A tryptophan sits in a loop on the surface of this target, a BrnT family toxin from Luteibacter, just ahead of a strand that carries acidic side chains. The binder was a nanobody of 124 residues, numbered sequentially along its chain rather than by an antibody scheme. All structures and changes in binding described here were computed, not measured.

Target sequence: MTGPRFEWDDEKARKNLSKHGITFTSAAEVFKDAWVLEEPDDRDYSEHRHIAIGVANRQTLFVVFTPRGESIRLISARKAARHEFTRYWNNRLLHA

Starting binder: QVQLVESGGGLVQPGGSLRLSCAASGFTSSLYAMAWFRQAPGKEREGVSWLKVLFGVTTYVDSVKDRFTISRHNANNTVYLQMNMLKPEDTAIYYCAALREFRTTPPPENYKYWGQGTQVTVSS

The predicted pose of the binder on its target:
């Protein structure tokens, strides 16, 4: 069995579900998207945060995470905004 | 540190097969992704296939889908590209590349480590 471990703060996951309707379990599926966009989050460098924009459960999601060695710590997940959705599909069309 | 060495290129007739290998050495930690790119004369380097090592996710450019298969050897950082039903338009120098950071994997500009390339020529 291969693949990284996902971790998160349970209270943050609960708040994220309440606020955005997205479980961290489902958000983790974004990383199985072959066309996921991934980049450092330039809004907060103190924790080396990254963002992922990808598809899970037929939705394009915006996921904030921190790499921890071979683990991924999920911080937040929401539906992609229009410009994020457009970035995802433009990249996929360009390289598919 | 990381060194990539491709092998397995050559001349093959249309419809034939080749298997490319890429041996990664100097590796001290897990790579995030390994990928195959190619460059035909007069064209820019383009993606062929990508393997997210940590996730086991494979991806292919549409033009090679169902003809090419990317895989890796579990005991080491060797990746393979099995190329079947080869066409003249597959003629190119094929490059192996590796990515250590969490970054979008299709764009070639995100890769820091590259092999020297191996020539594949598909011609009668």

In the starting model, the binder's CDR2 lay across target P4 and the stretch from F31 to W35. CDR3 reached from target F65, P67 and I72 along the E38 strand to W35 and H95, while Y32 in CDR1 hydrogen-bonded to E38. Each variant was built on, and compared with, the parent sequence, meaning the best design up to that point.

## Variant 1: position 107

The edit was P to L at position 107 in CDR3, where the proline rested against target H95. What it did to predicted binding was weaken it greatly. No reliable complex emerged, so contacts could not explain the loss, and the edit was dropped.

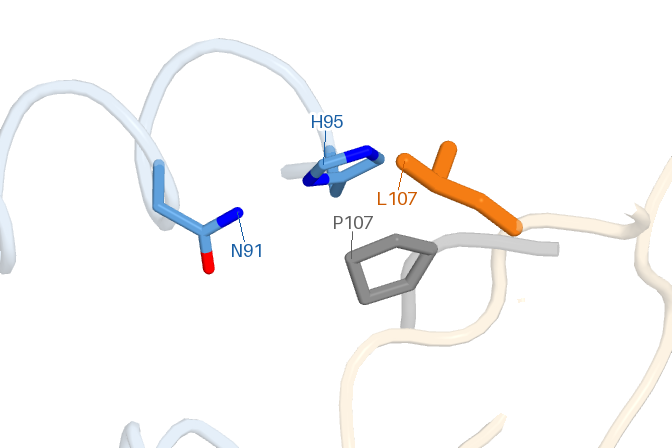
P to L at position 107 near target N91 and H95, with the old side chain gray, the new one orange and target residues blue. Each close-up shows one of several predicted models, with close polar atoms joined by dashes; a bond that most other predictions lack is treated as absent in the text.

## Variant 2: positions 52, 54 and 55

CDR2 received K to R at position 52, L to M at 54 and F to I at 55. The lysine had grazed target F31, D33 and V36, the leucine had touched P4 and E70, and the phenylalanine P4, F31 and I72. The predicted consequence for complex formation was a loss. The arginine formed a salt bridge with target E38, but the binder shifted, the methionine only brushed G69, and binder W50 and T59 left target W35. No single edit could be blamed, and the set was discarded.

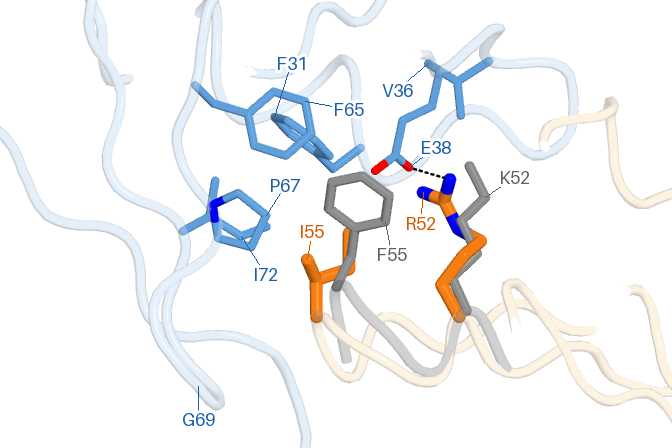
F to I at position 55 and K to R at 52 near target F31, E38 and I72, with the old binder laid onto the new pose.

## Variant 3: position 59

T to Y at position 59 replaced a CDR2 threonine lying against target A34 and W35. It left the nanobody a much weaker predicted binder and was not kept. The tyrosine hydrogen-bonded to the backbone of target F31 and met D33 and A34, but the binder moved, and neither this position nor binder W50 still packed against W35. The ring was probably too large for the threonine's place.

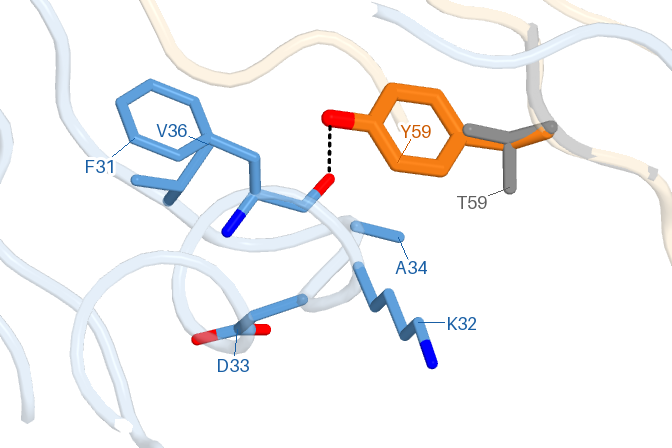
T to Y at position 59 beside target F31, D33 and A34, with the old binder laid onto the new pose.

## Variant 4: position 102

F to R at position 102 in CDR3 replaced a ring nestled against target F65, P67 and I72. Its effect on modelled binding was to weaken it sharply, and the parent sequence stood. The model could not place the binder with confidence. Losing hydrophobic packing may have gone uncompensated in this background.

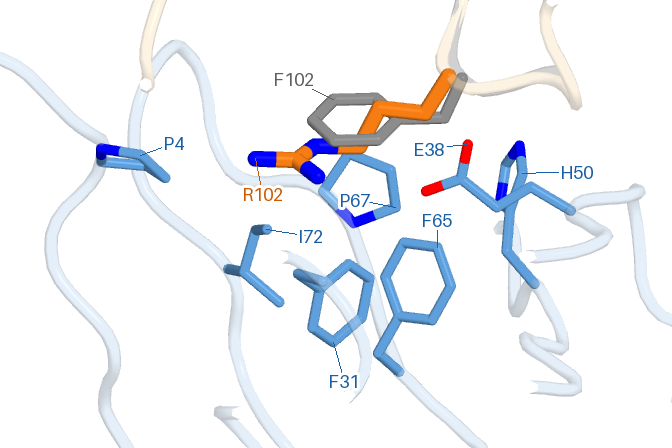
F to R at position 102 near target F65, P67 and I72, with the variant laid onto the earlier pose.

## Variant 5: position 52

K to R at position 52 came alone, at the lysine that skimmed target F31, D33 and V36. The computed result was a gain in binding, and this became the parent sequence. The arginine hydrogen-bonded to the backbone of target F31 and D33 and paired with E38, although binder L54 lost target E70. Its broad guanidinium group probably helped by serving backbone carbonyls and a carboxylate at once.

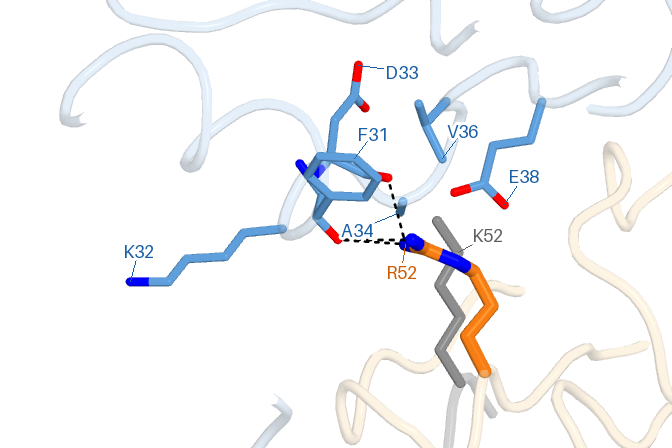
K to R at position 52 among target F31, D33 and E38.

## Variant 6: positions 54, 55 and 104

The edits were L to F at position 54, F to Y at 55 and T to D at 104. The first two residues had touched target P4, with the phenylalanine also on F31 and I72. The CDR3 threonine had packed against L37 and hydrogen-bonded to the E38 backbone. The set left a far weaker predicted binder and was dropped. The new rings added contacts, including a tyrosine hydrogen bond to E38, but the aspartate kept only the bond between backbones, and binder R52 traded target F31 and D33 for A34 and V36. An extra acid near E38 may have hurt, though it was not isolated.

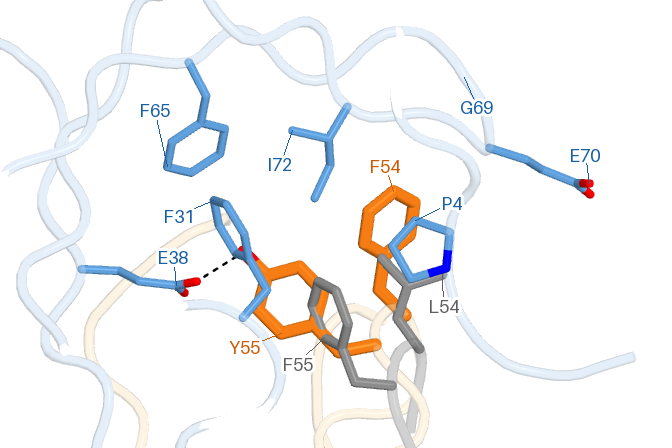
F to Y at position 55 and L to F at 54 near target P4, F31, E38 and I72.

## Variant 7: positions 52, 104 and 106

This variant combined R to K at position 52, T to S at 104 and P to I at 106. The arginine had bound target F31, D33 and E38, the threonine L37 and E38, and the proline W35 and H95. Together the edits weakened predicted binding severely, and none was retained. The isoleucine kept the proline's partners, but the lysine held only the salt bridge and the serine only the bond between backbones. Binder T59 also lost target W35. Several small losses may have added up.

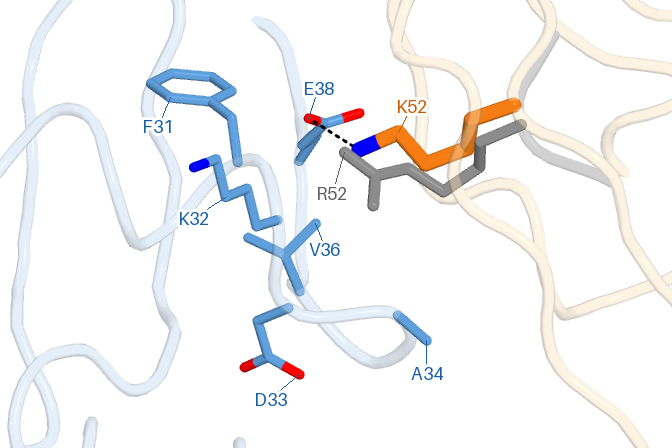
R to K at position 52 near target F31, D33 and E38.

## Variant 8: position 104

T to L at position 104 changed the residue running alongside target L37 and E38. The modelled consequence was a large loss of binding, so the threonine stayed. There was no dependable complex to inspect, but a bulky side chain unable to hydrogen-bond may have fitted poorly against the strand.

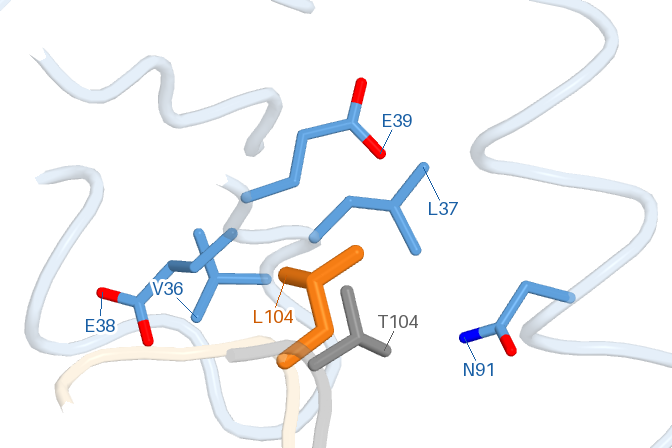
T to L at position 104 beside target L37, E38 and N91, with the variant laid onto the earlier pose.

## Variant 9: position 102

F to R at position 102 was tried with binder R52 present, where the ring touched target H50, F65, P67 and I72. It left a much poorer predicted binder and was set aside. The arginine met target P40 and hydrogen-bonded to H50, while the binder shifted and its L54 and F55 came off target P4. Here the arginine seemed to be accommodated only by disturbing CDR2.

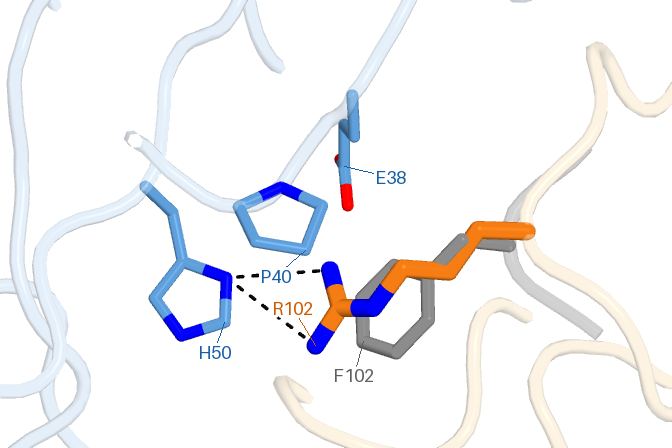
F to R at position 102 near target E38, P40 and H50, with the old binder laid onto the new pose.

## Variant 10: positions 52, 103 and 107

The edits were R to N at position 52, R to N at 103 and P to S at 107. These residues had contacted, respectively, target F31, D33 and E38; P40; and H95. What the set did to computed binding was weaken it drastically, and it went no further. No credible pose was found. Removing two positive charges facing an acidic strand was a possible cause.

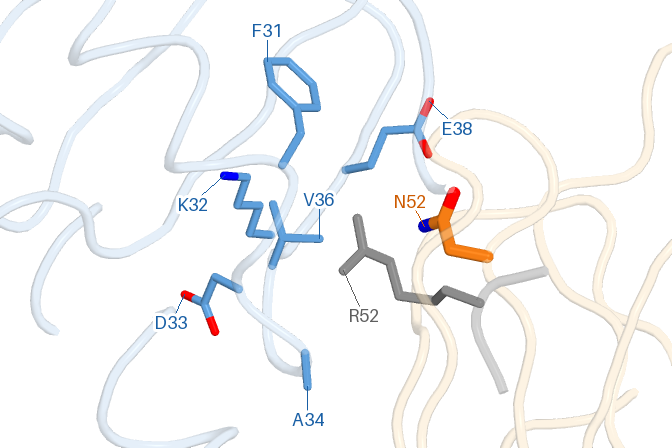
R to N at position 52 near target F31, D33 and E38.

## Variant 11: positions 52, 54 and 59

CDR2 received R to Y at position 52, L to N at 54 and T to D at 59. The arginine had bound target F31, D33 and E38, the leucine P4, and the threonine W35 and A34, including the A34 backbone. The predicted outcome was a heavy loss, and the parent sequence remained. With the complex uncertain and both charge and packing altered, the cause could not be assigned.

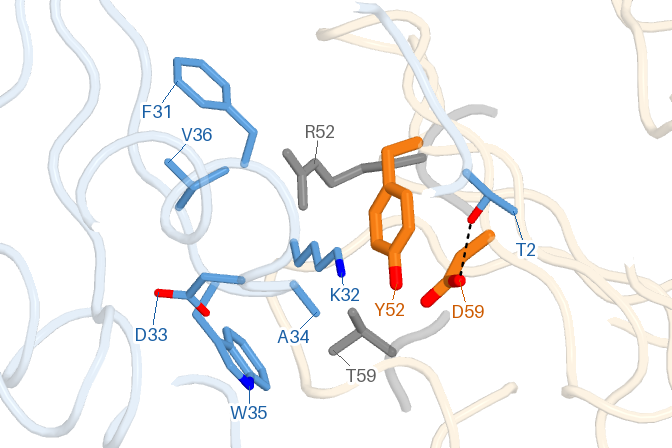
R to Y at position 52 and T to D at 59 along target F31 to V36.

## Variant 12: position 104

T to N at position 104 replaced the threonine against target L37 and the E38 backbone. It made the nanobody a stronger predicted binder and entered the parent sequence. The asparagine kept the L37 packing and the bond between backbones, while its side chain hydrogen-bonded to target N91 instead of E38. Binder Y32 lost its packing against E38. The longer, neutral amide probably helped by reaching the neighbouring helix.

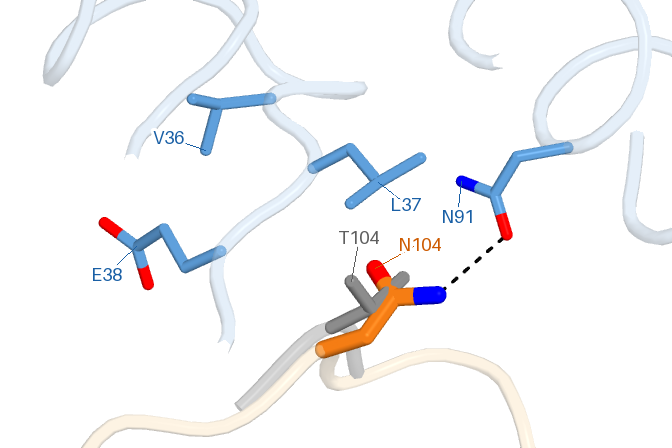
T to N at position 104 near target L37, E38 and N91.

## Variant 13: position 55

F to E at position 55 replaced the ring touching target P4, F31 and I72. What it did to predicted binding was leave it about as it was, so the parent sequence was unchanged. The glutamate still touched F31 but sat near the like charge of target E38. Binder L54 picked up target I72, which may have offset the missing ring.

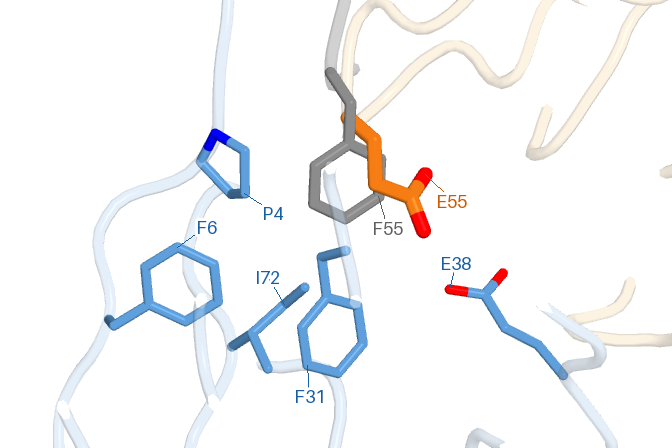
F to E at position 55 near target P4, F31, E38 and I72.

## Variant 14: positions 55, 102 and 107

Three edits came together: F to E at position 55, F to R at 102 and P to L at 107. The first ring had touched target P4, F31 and I72, the second H50, F65, P67 and I72, and the proline H95. The predicted consequence for complex formation was a gain, and all three joined the parent sequence. The arginine formed a salt bridge with target E38 while packing against F65 and P67, the glutamate touched P4, and the leucine kept H95.

None of these edits had helped alone. The arginine may have offset the glutamate's charge near E38, but binder N104 was also absent from the earlier single edits at 102 and 107, so the credit could not be divided.

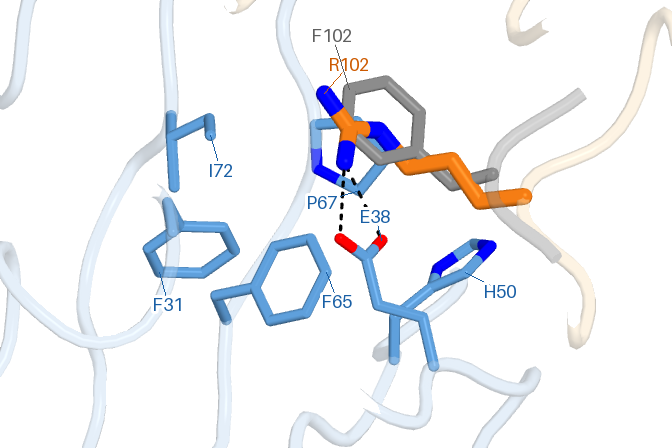
F to R at position 102 near target E38, F65 and P67.

## Variant 15: position 106

P to H at position 106 changed the CDR3 residue resting on target W35 and H95. It left a weaker predicted binder and was not adopted. The histidine kept both partners, but binder R52 lost its salt bridge to target E38 and binder L107 lost H95. The compact, rigid proline may have helped hold its neighbours in place.

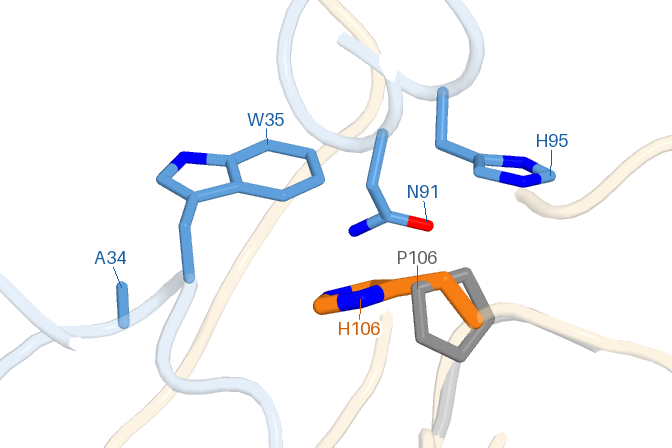
P to H at position 106 beside target W35 and H95.

## Variant 16: position 54

L to V at position 54 shortened a side chain touching target G3, P4 and E70. The edit weakened modelled binding, and the leucine stayed. The valine retained P4 and E70 but missed G3, suggesting that the extra reach was useful.

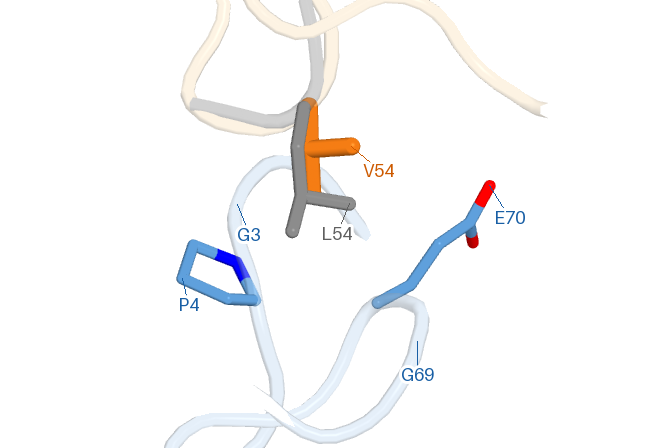
L to V at position 54 near target G3, P4 and E70.

## Variant 17: positions 58, 59 and 102

The edits were T to M at position 58, T to V at 59 and R to N at 102. Binder T58 had only brushed target A34, T59 had held A34 and W35, and R102 had engaged E38, F65 and P67. The computed result was a large loss of binding, and the set was discarded. No trustworthy complex formed. Removal of the hydroxyl at 59 or the charge at 102 could each have contributed.

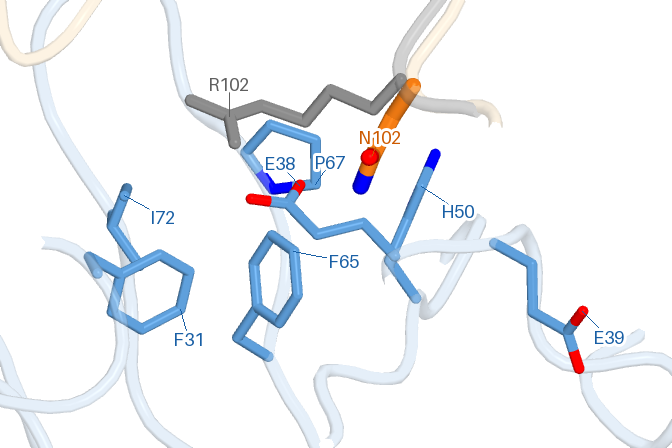
R to N at position 102 near target E38, F65 and P67, with the variant laid onto the earlier pose.

## Variant 18: positions 32, 58 and 59

This variant carried Y to F at position 32, T to I at 58 and T to D at 59. The tyrosine had hydrogen-bonded to target E38, and the threonines had lain by A34, with T59 also on W35. The edits left a far weaker predicted binder and were dropped. The pose was too uncertain to interpret, although phenylalanine could not have made the tyrosine's hydrogen bond.

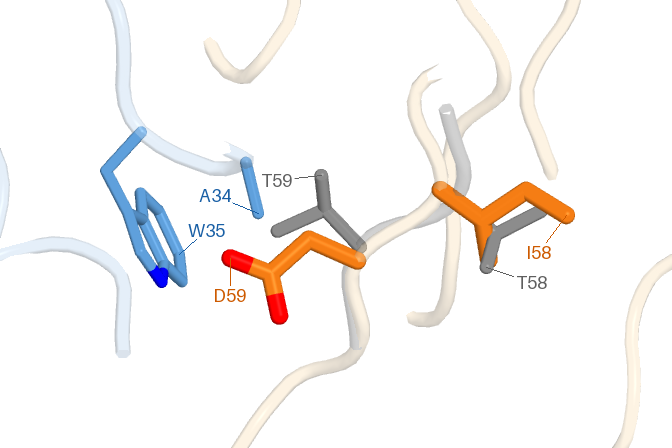
T to D at position 59 and T to I at 58 near target A34 and W35, with the variant laid onto the earlier pose.

## Variant 19: position 52

R to K at position 52 came alone, at the arginine engaging target F31, D33, V36 and E38. What it did to predicted binding was weaken it, so the arginine remained. The lysine merely grazed those residues, suggesting that the guanidinium's shape and hydrogen bonding mattered beyond its charge.

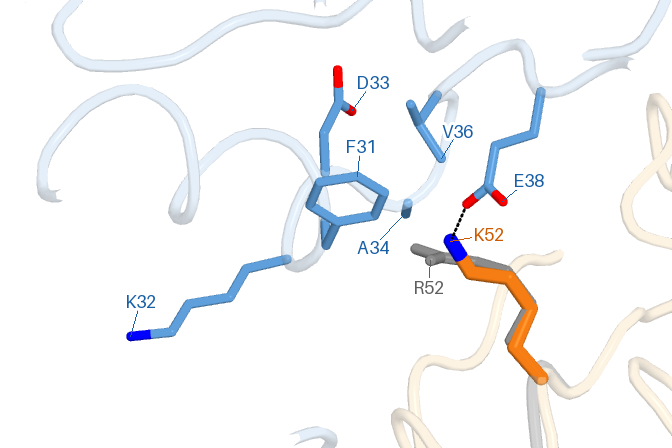
R to K at position 52 near target F31, D33, V36 and E38.

## The resulting design

The best design was variant 14, carrying R52, E55, R102, N104 and L107. Its modelled interface was confident, and its predicted binding was far better than that of the starting binder.

Final binder: QVQLVESGGGLVQPGGSLRLSCAASGFTSSLYAMAWFRQAPGKEREGVSWLRVLEGVTTYVDSVKDRFTISRHNANNTVYLQMNMLKPEDTAIYYCAALRERRNTPLPENYKYWGQGTQVTVSS

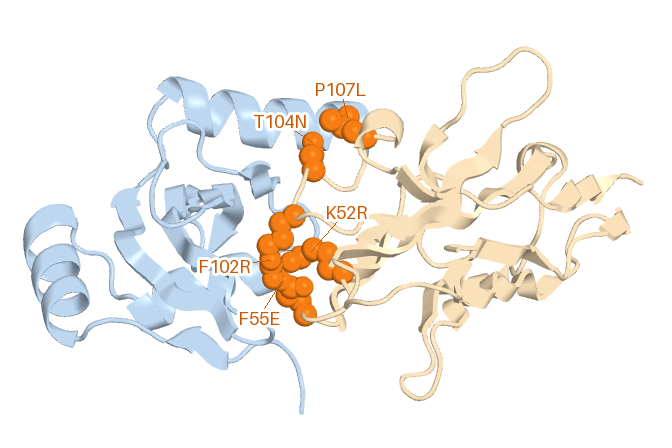
The final complex, with the target pale blue, the binder pale orange and side chains that differ from the start as orange spheres.

## What the predictions favored

The predictions favored a binder organized around target E38, with salt bridges from binder R52 and R102, a hydrogen bond from Y32 and backbone pairing from N104. Arginine at 52, which also held the backbone of target F31 and D33, outperformed lysine. At 104, a neutral amide reaching target N91 did best, whereas leucine fared badly.

Around that polar centre, the models favored close packing: binder W50, T59 and P106 on target W35, P106 and L107 on H95, and L54 on G3, P4 and E70. They argued against tyrosine at 59, histidine at 106, valine at 54 and shifts that pulled CDR2 off W35. Every variant that replaced binder T59 had much weaker predicted binding, though most carried other edits too. Binder E55, R102 and L107 were favored only as a set alongside R52 and N104, and should not be expected to help singly.